Side-chain swaps in a minibinder designed against CheW

The target is the chemotaxis protein CheW from Fervidibacillus, with the sequence: MEKYAEQSDRLIDDKIIEFVLGEESFGIPVSNVREIIRPSNITPVPRSHPFIEGITEIRGEVLPVIHLAKALSVKHHPSEEERFIIGEFGDQRVSFHVDAVRQIVASENREQPDDLYGGKEAYVNEVMKTENTMILLLDYEKLLEEIRN

The 84-residue minibinder starts as: MSKFIYKALKRLFSEEIADKLIELIEEKGDKDSKEFKELEELLKLIDKSGGDPDTYQRINVAIKLYRYFSDDEELKNEFKEVLQ

The two are predicted to dock like this:
């Protein structure tokens, strides 16, 4: 039996969903996304964390909504294209409020952030360059840990 | 009503919010439900901890309160207004 299939099959399941906050493109691995929906009503939770918009109900499940633009210090552009990306990290499900979702791209041309993109390099793990844009890949575990306080 | 419930809710949110939540809980009853028992267990642990609640504790209690009120649309809406 040959092993060509294993070499071809080496973990390209890291396809990336491109999404937008303001004028910036970001990525989230498809393996961490359960679904993408239109925004639903958000109930605030007093005294929680600046990065938490509140909680929302999606088909009987209640999840926190992350104010991702605020967490990343980028501008939020309200529009009809806004979406909630339902992410799953370990046993935690959260909703990321984003300005738009673009497309799924192959995970390639990943580079370390070369230098100082300002003070938030703690959340940007890698940069992925595509034909037309630069996609910032985030450390979602670090972001979610920050919300703990 | 168990005193630890009020004490935990007050620490999590505020005296005003806790007072309103207690009124809604008393109105609903249903204290044998799975939803109430899960809420009660979490509030008991928070009361025992003694420190300032963290973000996850506040969020998790809000989620369990939402679920407890979910089968009564009027109470669910009143709960959501209390948190506004």
């Amino acid at each position: 039996m040959e092993k060509y299939a294993e070499q071809s099959d080496r973990l390209i399941d890291d396809k990336i969903i491109e999404f937008v906050l303001g004028e910036e493109s970001f990525g989230i691995p498809v393996s961490n996304v359960r679904e993408i929906i239109r925004p639903s009503n958000i109930t605030p939770v007093p005294r929680s964390h600046p990065f938490i918009e509140g909680i929302t109900e999606i088909r009987g499940e209640v999840l926190p909504v992350i104010h991702l633009a605020k967490a990343l210090s980028v501008k939020h552009h309200p529009s009809e294209e806004e979406r909630f990306i339902i992410g799953e990290f370990g046993d935690q499900r959260v909703s990321f409020h984003v300005d738009a979702v673009r497309q799924i791209v192959a995970s390639e041309n990943r580079e370390q952030p070369d230098d100082l993109y300002g003070g938030k390099e703690a959340y940007v793990n890698e940069v992925m360059k595509t034909e037309n844009t630069m996609i910032l890949l985030l450390d979602y575990e670090k972001l979610l840990e920050e919300i703990r306080n | 009503m168990s005193k630890f419930i009020y004490k935990a809710l007050k620490r999590l949110f505020s005296e005003e919010i806790a007072d309103k939540l207690i009124e809604l809980i008393e109105e609903k009853g249903d204290k044998d439900s799975k939803e109430f028992k899960e809420l009660e267990e979490l509030l008991k642990l928070i009361d025992k901890s003694g420190g300032d609640p963290d973000t996850y504790q506040r969020i998790n209690v809000a989620i369990k309160l939402y679920r407890y009120f979910s089968d009564d649309e009027e109470l669910k809406n009143e709960f959501k207004e209390v948190l506004q």

All structures and effects on binding described here are computed estimates, and none has been tested by experiment.

The first mutant carries T55->N in binder helix 4, which is predicted to hurt binding. Threonine hydrogen-bonds to the backbone of target S48 and I147 and rests against both, as well as H49. Asparagine stays against S48 and H49 but bonds only to the H49 backbone, so losing the link to I147 may be the cost. The starting design remains the reference, meaning the best design so far, on which each mutant is built.

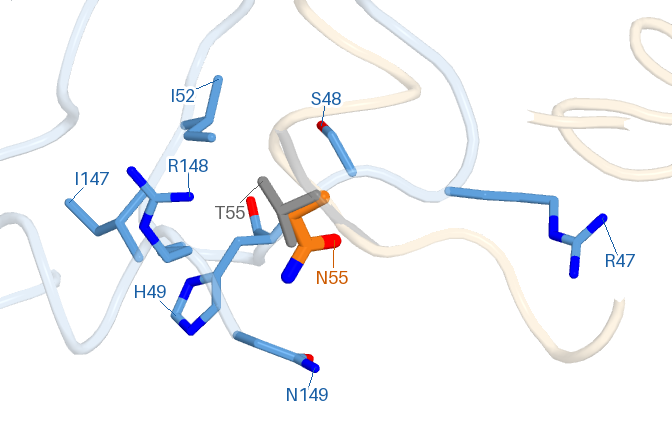
T55->N near target S48, H49 and I147, with the old side chain in gray, the new one in orange and target residues in blue. Throughout, dashed lines are the polar contacts of just the one model drawn; a bond that most other predictions lack is treated as absent in the text.

For the S70->R mutant, we would expect stronger binding than the reference's. Serine, further along helix 4, has no lasting contact with the target. Arginine forms a salt bridge with target E57 and a hydrogen bond to the backbone of target G60, while binder K76 gives up its own bridge to E57. A long, positive side chain seems well suited to reaching both partners, and R70 is carried forward.

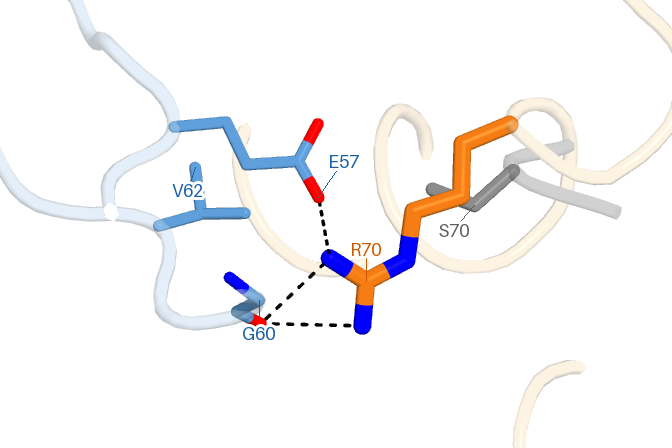
S70->R with target E57, G60 and V62.

Modeled next are R58->K, Y66->K and K80->L, which together appear to impair binding severely. In the reference, binder R58 lies against target R47, binder Y66 covers target I55, E57 and V62, and binder K80 meets target T43. The mutant cannot be placed reliably on CheW, so its contacts are unknown and no single swap can be blamed.

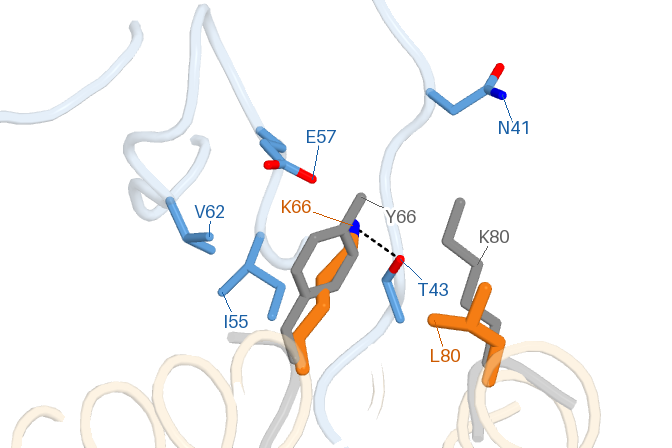
Y66->K and K80->L with target N41, T43, I55, E57 and V62.

Computed against the reference, R58->D alone is strongly negative for binding. The arginine in helix 4 sits close to target R47, so an acid might seem a better match. Yet aspartate finds no steady partner, and the binder settles in a different orientation. The packing of the long arginine side chain may be worth more than the repulsion costs, and R58 stays.

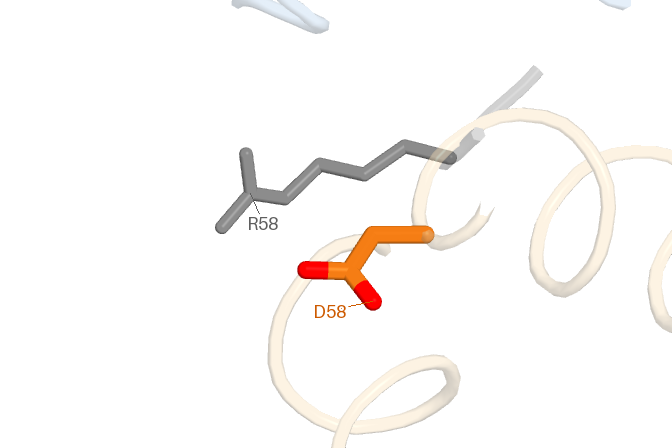
R58->D with the old binder laid onto the new pose, where no target residue is near enough to be drawn.

R70->G versus the reference gives much weaker predicted binding. Glycine has no side chain to bridge to target E57 or reach the backbone of target G60, and both interactions disappear. It also tends to destabilize helices, which may add to the loss. The reference keeps its arginine.

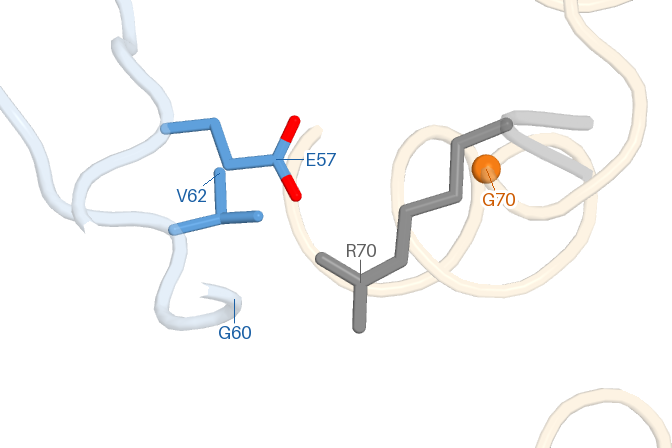
R70->G beside target E57, G60 and V62.

Following D52->E and T55->Y, the complex is predicted to be more stable. In the binder loop before helix 4, aspartate has no steady partner, whereas glutamate, one methylene longer, forms a salt bridge with target R47. Tyrosine gives up threonine's hydrogen bonds but spreads over target R47, S48, H49, P50 and N149. Either the charge pair or the broader packing could account for the gain, and both swaps enter the reference.

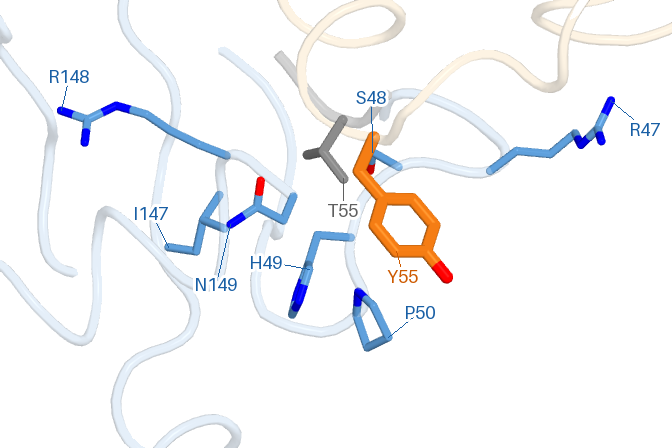
T55->Y among target R47, S48, H49, P50 and N149.

Binding is next evaluated for Y55->D with I59->F, a pair predicted to hurt it badly. In the reference, binder Y55 covers the target loop around H49, and binder I59, one turn along helix 4, fits against target V45, S48 and I52. The mutant yields no trustworthy arrangement of the complex. Lost aromatic surface and crowding by phenylalanine are both plausible causes, and neither swap is kept.

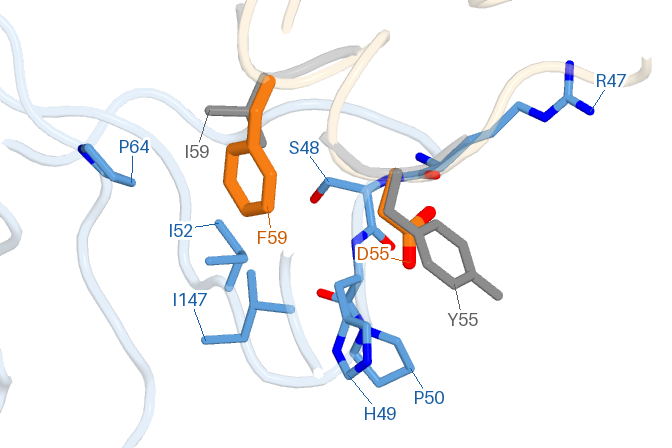
Y55->D and I59->F, laid onto the earlier design's pose, near target S48, H49, I52 and P64.

With K10->N, R11->M and E52->D, we would expect binding far weaker than the reference's. In binder helix 1, position 10 still only grazes target R47, and position 11 keeps its backbone hydrogen bond to that residue. The visible loss is the salt bridge to R47, which the shorter aspartate does not make. This suggests that reach matters at position 52, although the other two swaps may contribute.

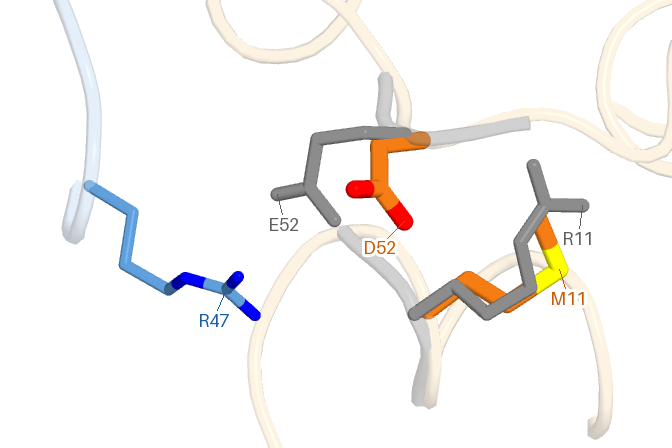
R11->M and E52->D around target R47.

The modeled pair K10->Y and F13->Y appears to impair binding greatly. Binder F13, in helix 1, rests on target P46 and makes a backbone hydrogen bond to target R47, while tyrosine there only brushes them. Binder Y10 has no steady contact, and binder R11 loses its backbone bond to R47. Helix 1 seems to loosen its hold on this target loop, and the pair is dropped.

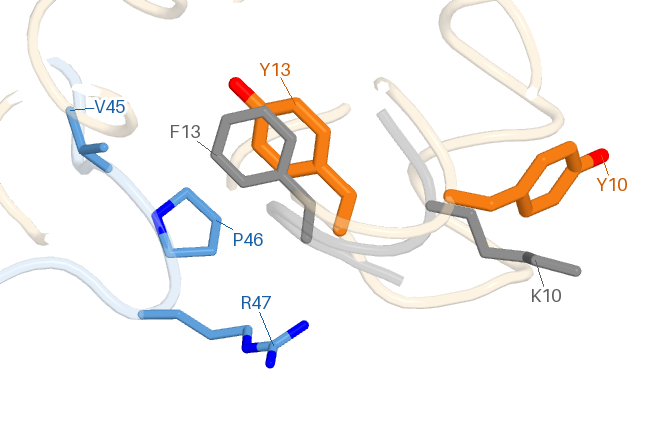
K10->Y and F13->Y with target V45, P46 and R47.

The computed outcome of D54->T, Y56->E and L83->M is positive for binding. Binder E56 lies against target R148, as the tyrosine does, and adds a hydrogen bond between their backbones. Its negative charge may also suit that arginine, though no salt bridge appears. Binder loop position 54 stays marginal, and M83 in helix 5 covers target T43 and P46 just as leucine does. Elsewhere, binder F13 loses its bond to target R47 and binder K80 its packing against T43, so the contacts explain the gain only in part. All three swaps join the reference.

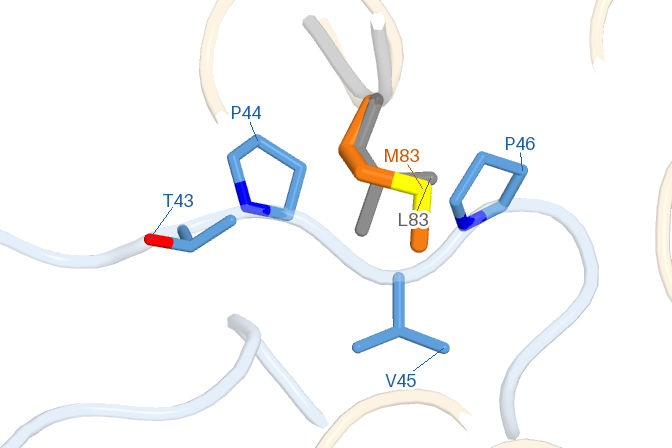
L83->M against target T43, P44, V45 and P46.

L12->Y, Y55->T and R58->D versus the reference give far weaker predicted binding. All three original residues lie near target R47. In the mutant the binder sits differently, with T55 against target Q103 and both Y12 and D58 skimming target I104. The shift echoes that seen with R58->D alone, which may be enough to explain it, and the reference stands.

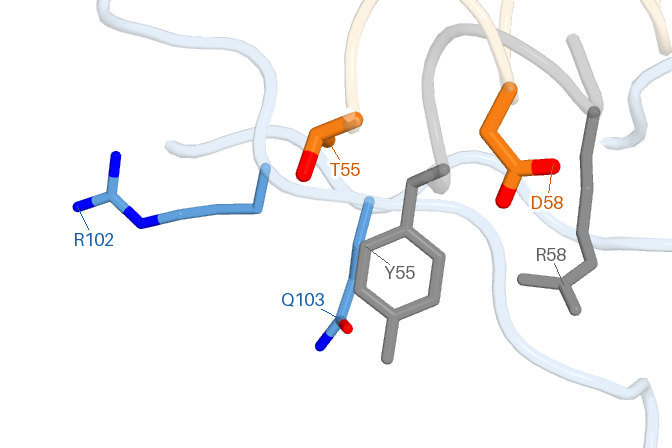
Y55->T and R58->D, with the old binder laid onto the new pose, near target R102 and Q103.

Following I59->L, the modeled complex is about as stable as before. Isoleucine touches target V45, S48 and I52, whereas leucine touches I52 and P64. This largely nonpolar patch apparently accepts either shape of a similarly sized aliphatic side chain. With no clear gain, I59 is retained.

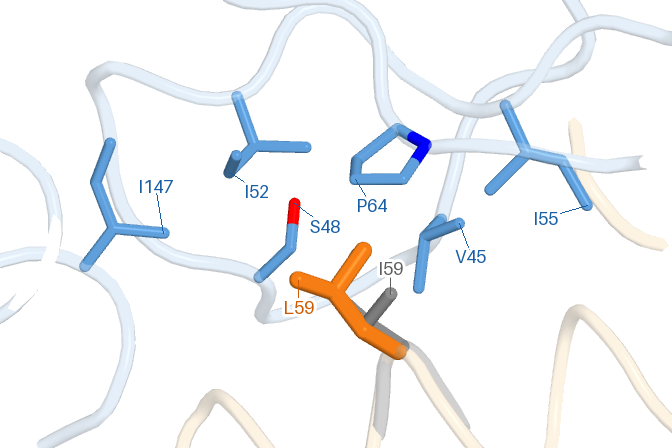
I59->L among target V45, S48, I52 and P64.

Evaluated on its own, K10->Y is predicted neither to help nor to hurt binding. Lysine's glancing contact with target R47 disappears, as does the backbone bond from binder R11 to R47, so both seem dispensable here. The earlier loss with K10->Y and F13->Y may therefore involve position 13 or the combination, although the reference has since changed. K10 stays.

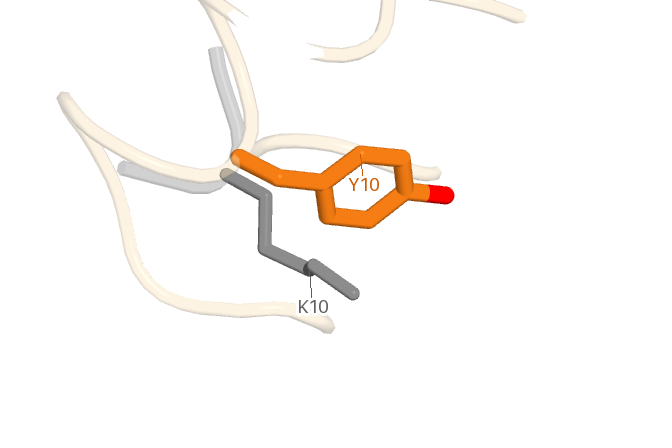
K10->Y, with no target residue close enough to be drawn.

For the mutant with F13->M and Y66->V, we would expect much weaker binding than the reference's. Methionine preserves the contact with target P46 and regains the backbone bond to target R47. Valine, in helix 4, still meets target I55 and V62 but loses tyrosine's packing and hydrogen bond with target E57. Position 66 is thus the likelier cause, since tyrosine offers both a ring for the nonpolar residues and a hydroxyl for the acid, but the swap is not tested alone.

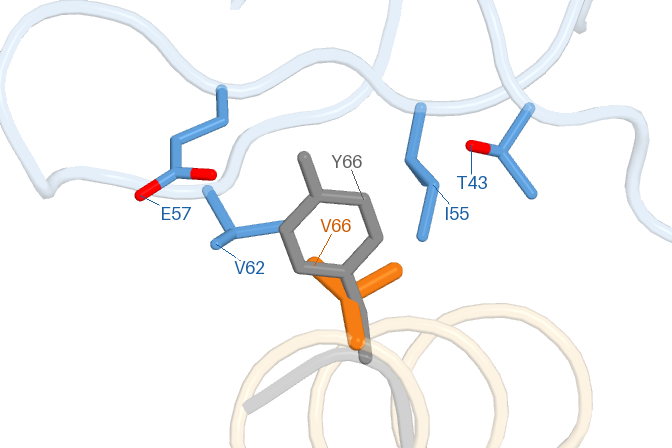
Y66->V with target T43, I55, E57 and V62.

What is modeled in this case is F13->I, I17->Y and I63->A, and the set appears to impair binding heavily. Binder positions 13 and 17, the latter in helix 2, both remain against target P46. Alanine at 63 keeps target V62 but no longer reaches target I55, which binder I59 now touches. Poorer filling beneath helix 4 is a reasonable inference, though the other swaps cannot be excluded. None is kept.

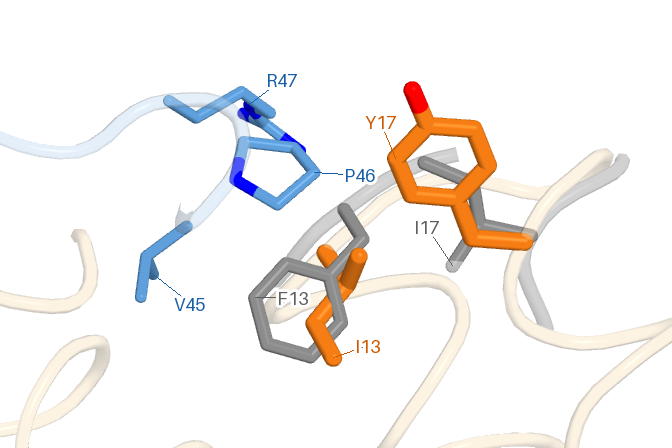
F13->I and I17->Y beside target V45, P46 and R47.

Computed against the reference, Q84->F is essentially flat for binding. The binder's C-terminal residue leans on target P44 whether it is glutamine or phenylalanine. The ring finds no further partner, and Q84 is retained.

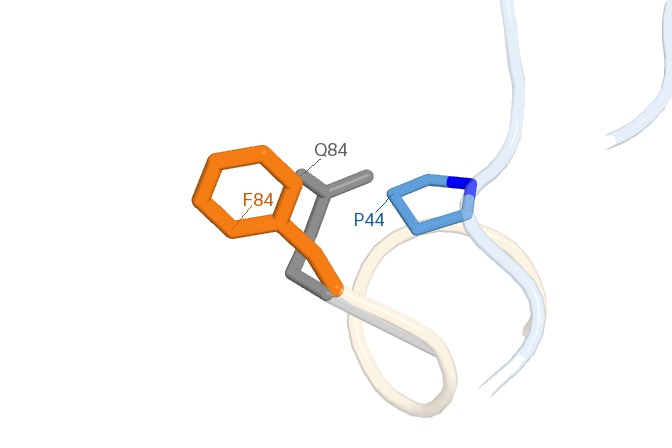
Q84->F next to target P44.

I63->W versus the reference is predicted to bind far more weakly. Isoleucine contacts target I55 and V62, but tryptophan contacts only V62. Binder Y66 also loses its packing against both, and binder E56 its packing against target R148. The bulky indole probably keeps helix 4 from seating closely, and I63 stays.

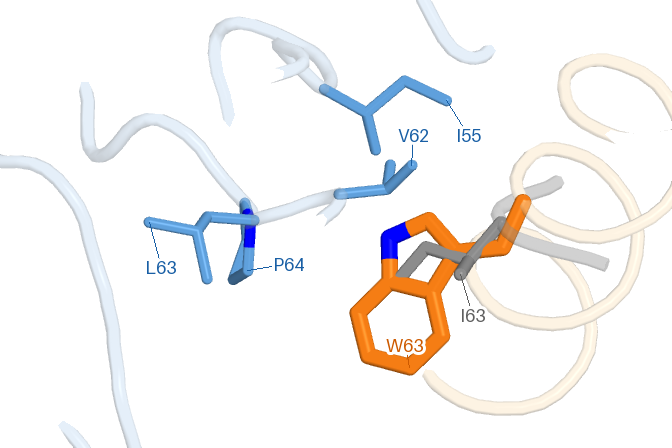
I63->W among target I55, V62, L63 and P64.

Following F13->Y, Y55->N and V61->A, the complex is predicted to be about equally stable. Binder Y13 rests on target P46, so tyrosine is tolerated there in this setting, and position 61 has no steady target contact either way. Asparagine at 55 loses the ring's contacts with target R47 and S48 but hydrogen-bonds to the backbones of target H49 and N149. The bonds to N149, absent in the earlier T55->N mutant, may offset the lost packing. The reference is unchanged.

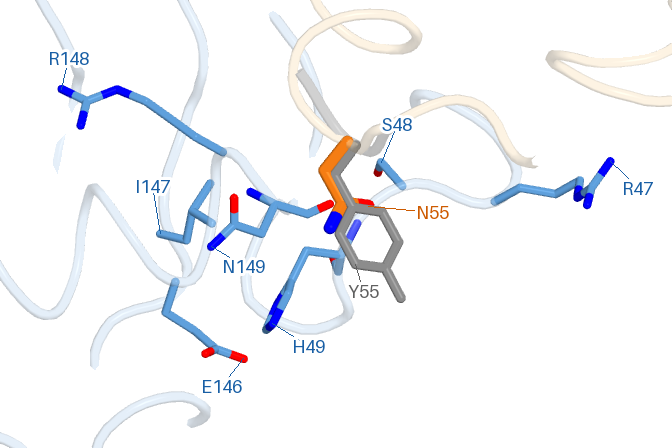
Y55->N with target R47, S48, H49 and N149.

Binding is evaluated for F13->N, I17->M and R58->P, which are predicted to hurt it greatly. Binder M17 keeps the contact with target P46, but N13 loses it, as does binder M83. Proline still touches target R47 but is likely to distort helix 4, and the salt bridge from binder E52 to R47 disappears. Either disturbance could be responsible, and the swaps are discarded.

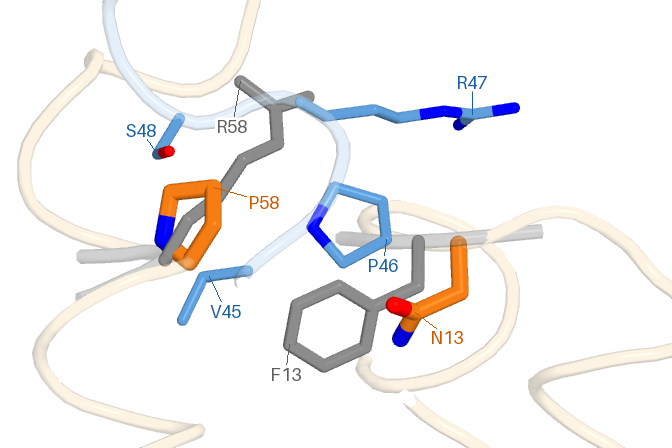
F13->N and R58->P near target V45, P46, R47 and S48.

The best design overall carries D52->E, D54->T, T55->Y, Y56->E, S70->R and L83->M. Its interface is modeled with confidence, and it is predicted to bind far better than the starting design. Its sequence is: MSKFIYKALKRLFSEEIADKLIELIEEKGDKDSKEFKELEELLKLIDKSGGEPTYEQRINVAIKLYRYFRDDEELKNEFKEVMQ

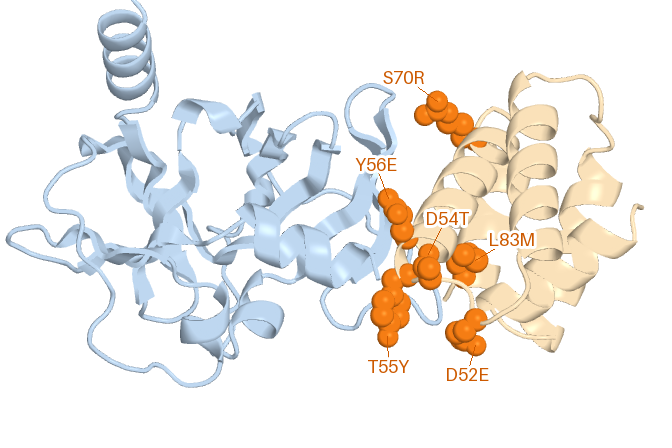
The whole final complex, with the target in pale blue, the binder in pale orange and the side chains that differ from the start as orange spheres.

Against CheW, the predictions favor a binder whose helix 4 lays medium-sized aliphatic side chains on target V45, I52, I55 and V62, with isoleucine or leucine at 59 and isoleucine at 63. Beside this core they favor tyrosine at 66 and arginine at 70, both engaging target E57, and R70 is the one gain isolated by single swaps. Around target R47 they favor glutamate at 52 and arginine at 58, despite the like charge. Binder position 55 accepts tyrosine's broad packing or, in one combination, asparagine's bonds to the target backbone. On evidence from combined swaps only, nonpolar side chains at binder 13, 17 and 83 suit target P46, and glutamate at 56 suits target R148. Binder positions 10 and 84 each accept an aromatic ring without benefit. The predictions argue most directly against aspartate at 58, tryptophan at 63 and glycine at 70, and more tentatively against proline at 58, aspartate at 55 together with phenylalanine at 59, shorter side chains at 52 or 63, and loss of the tyrosine at 66.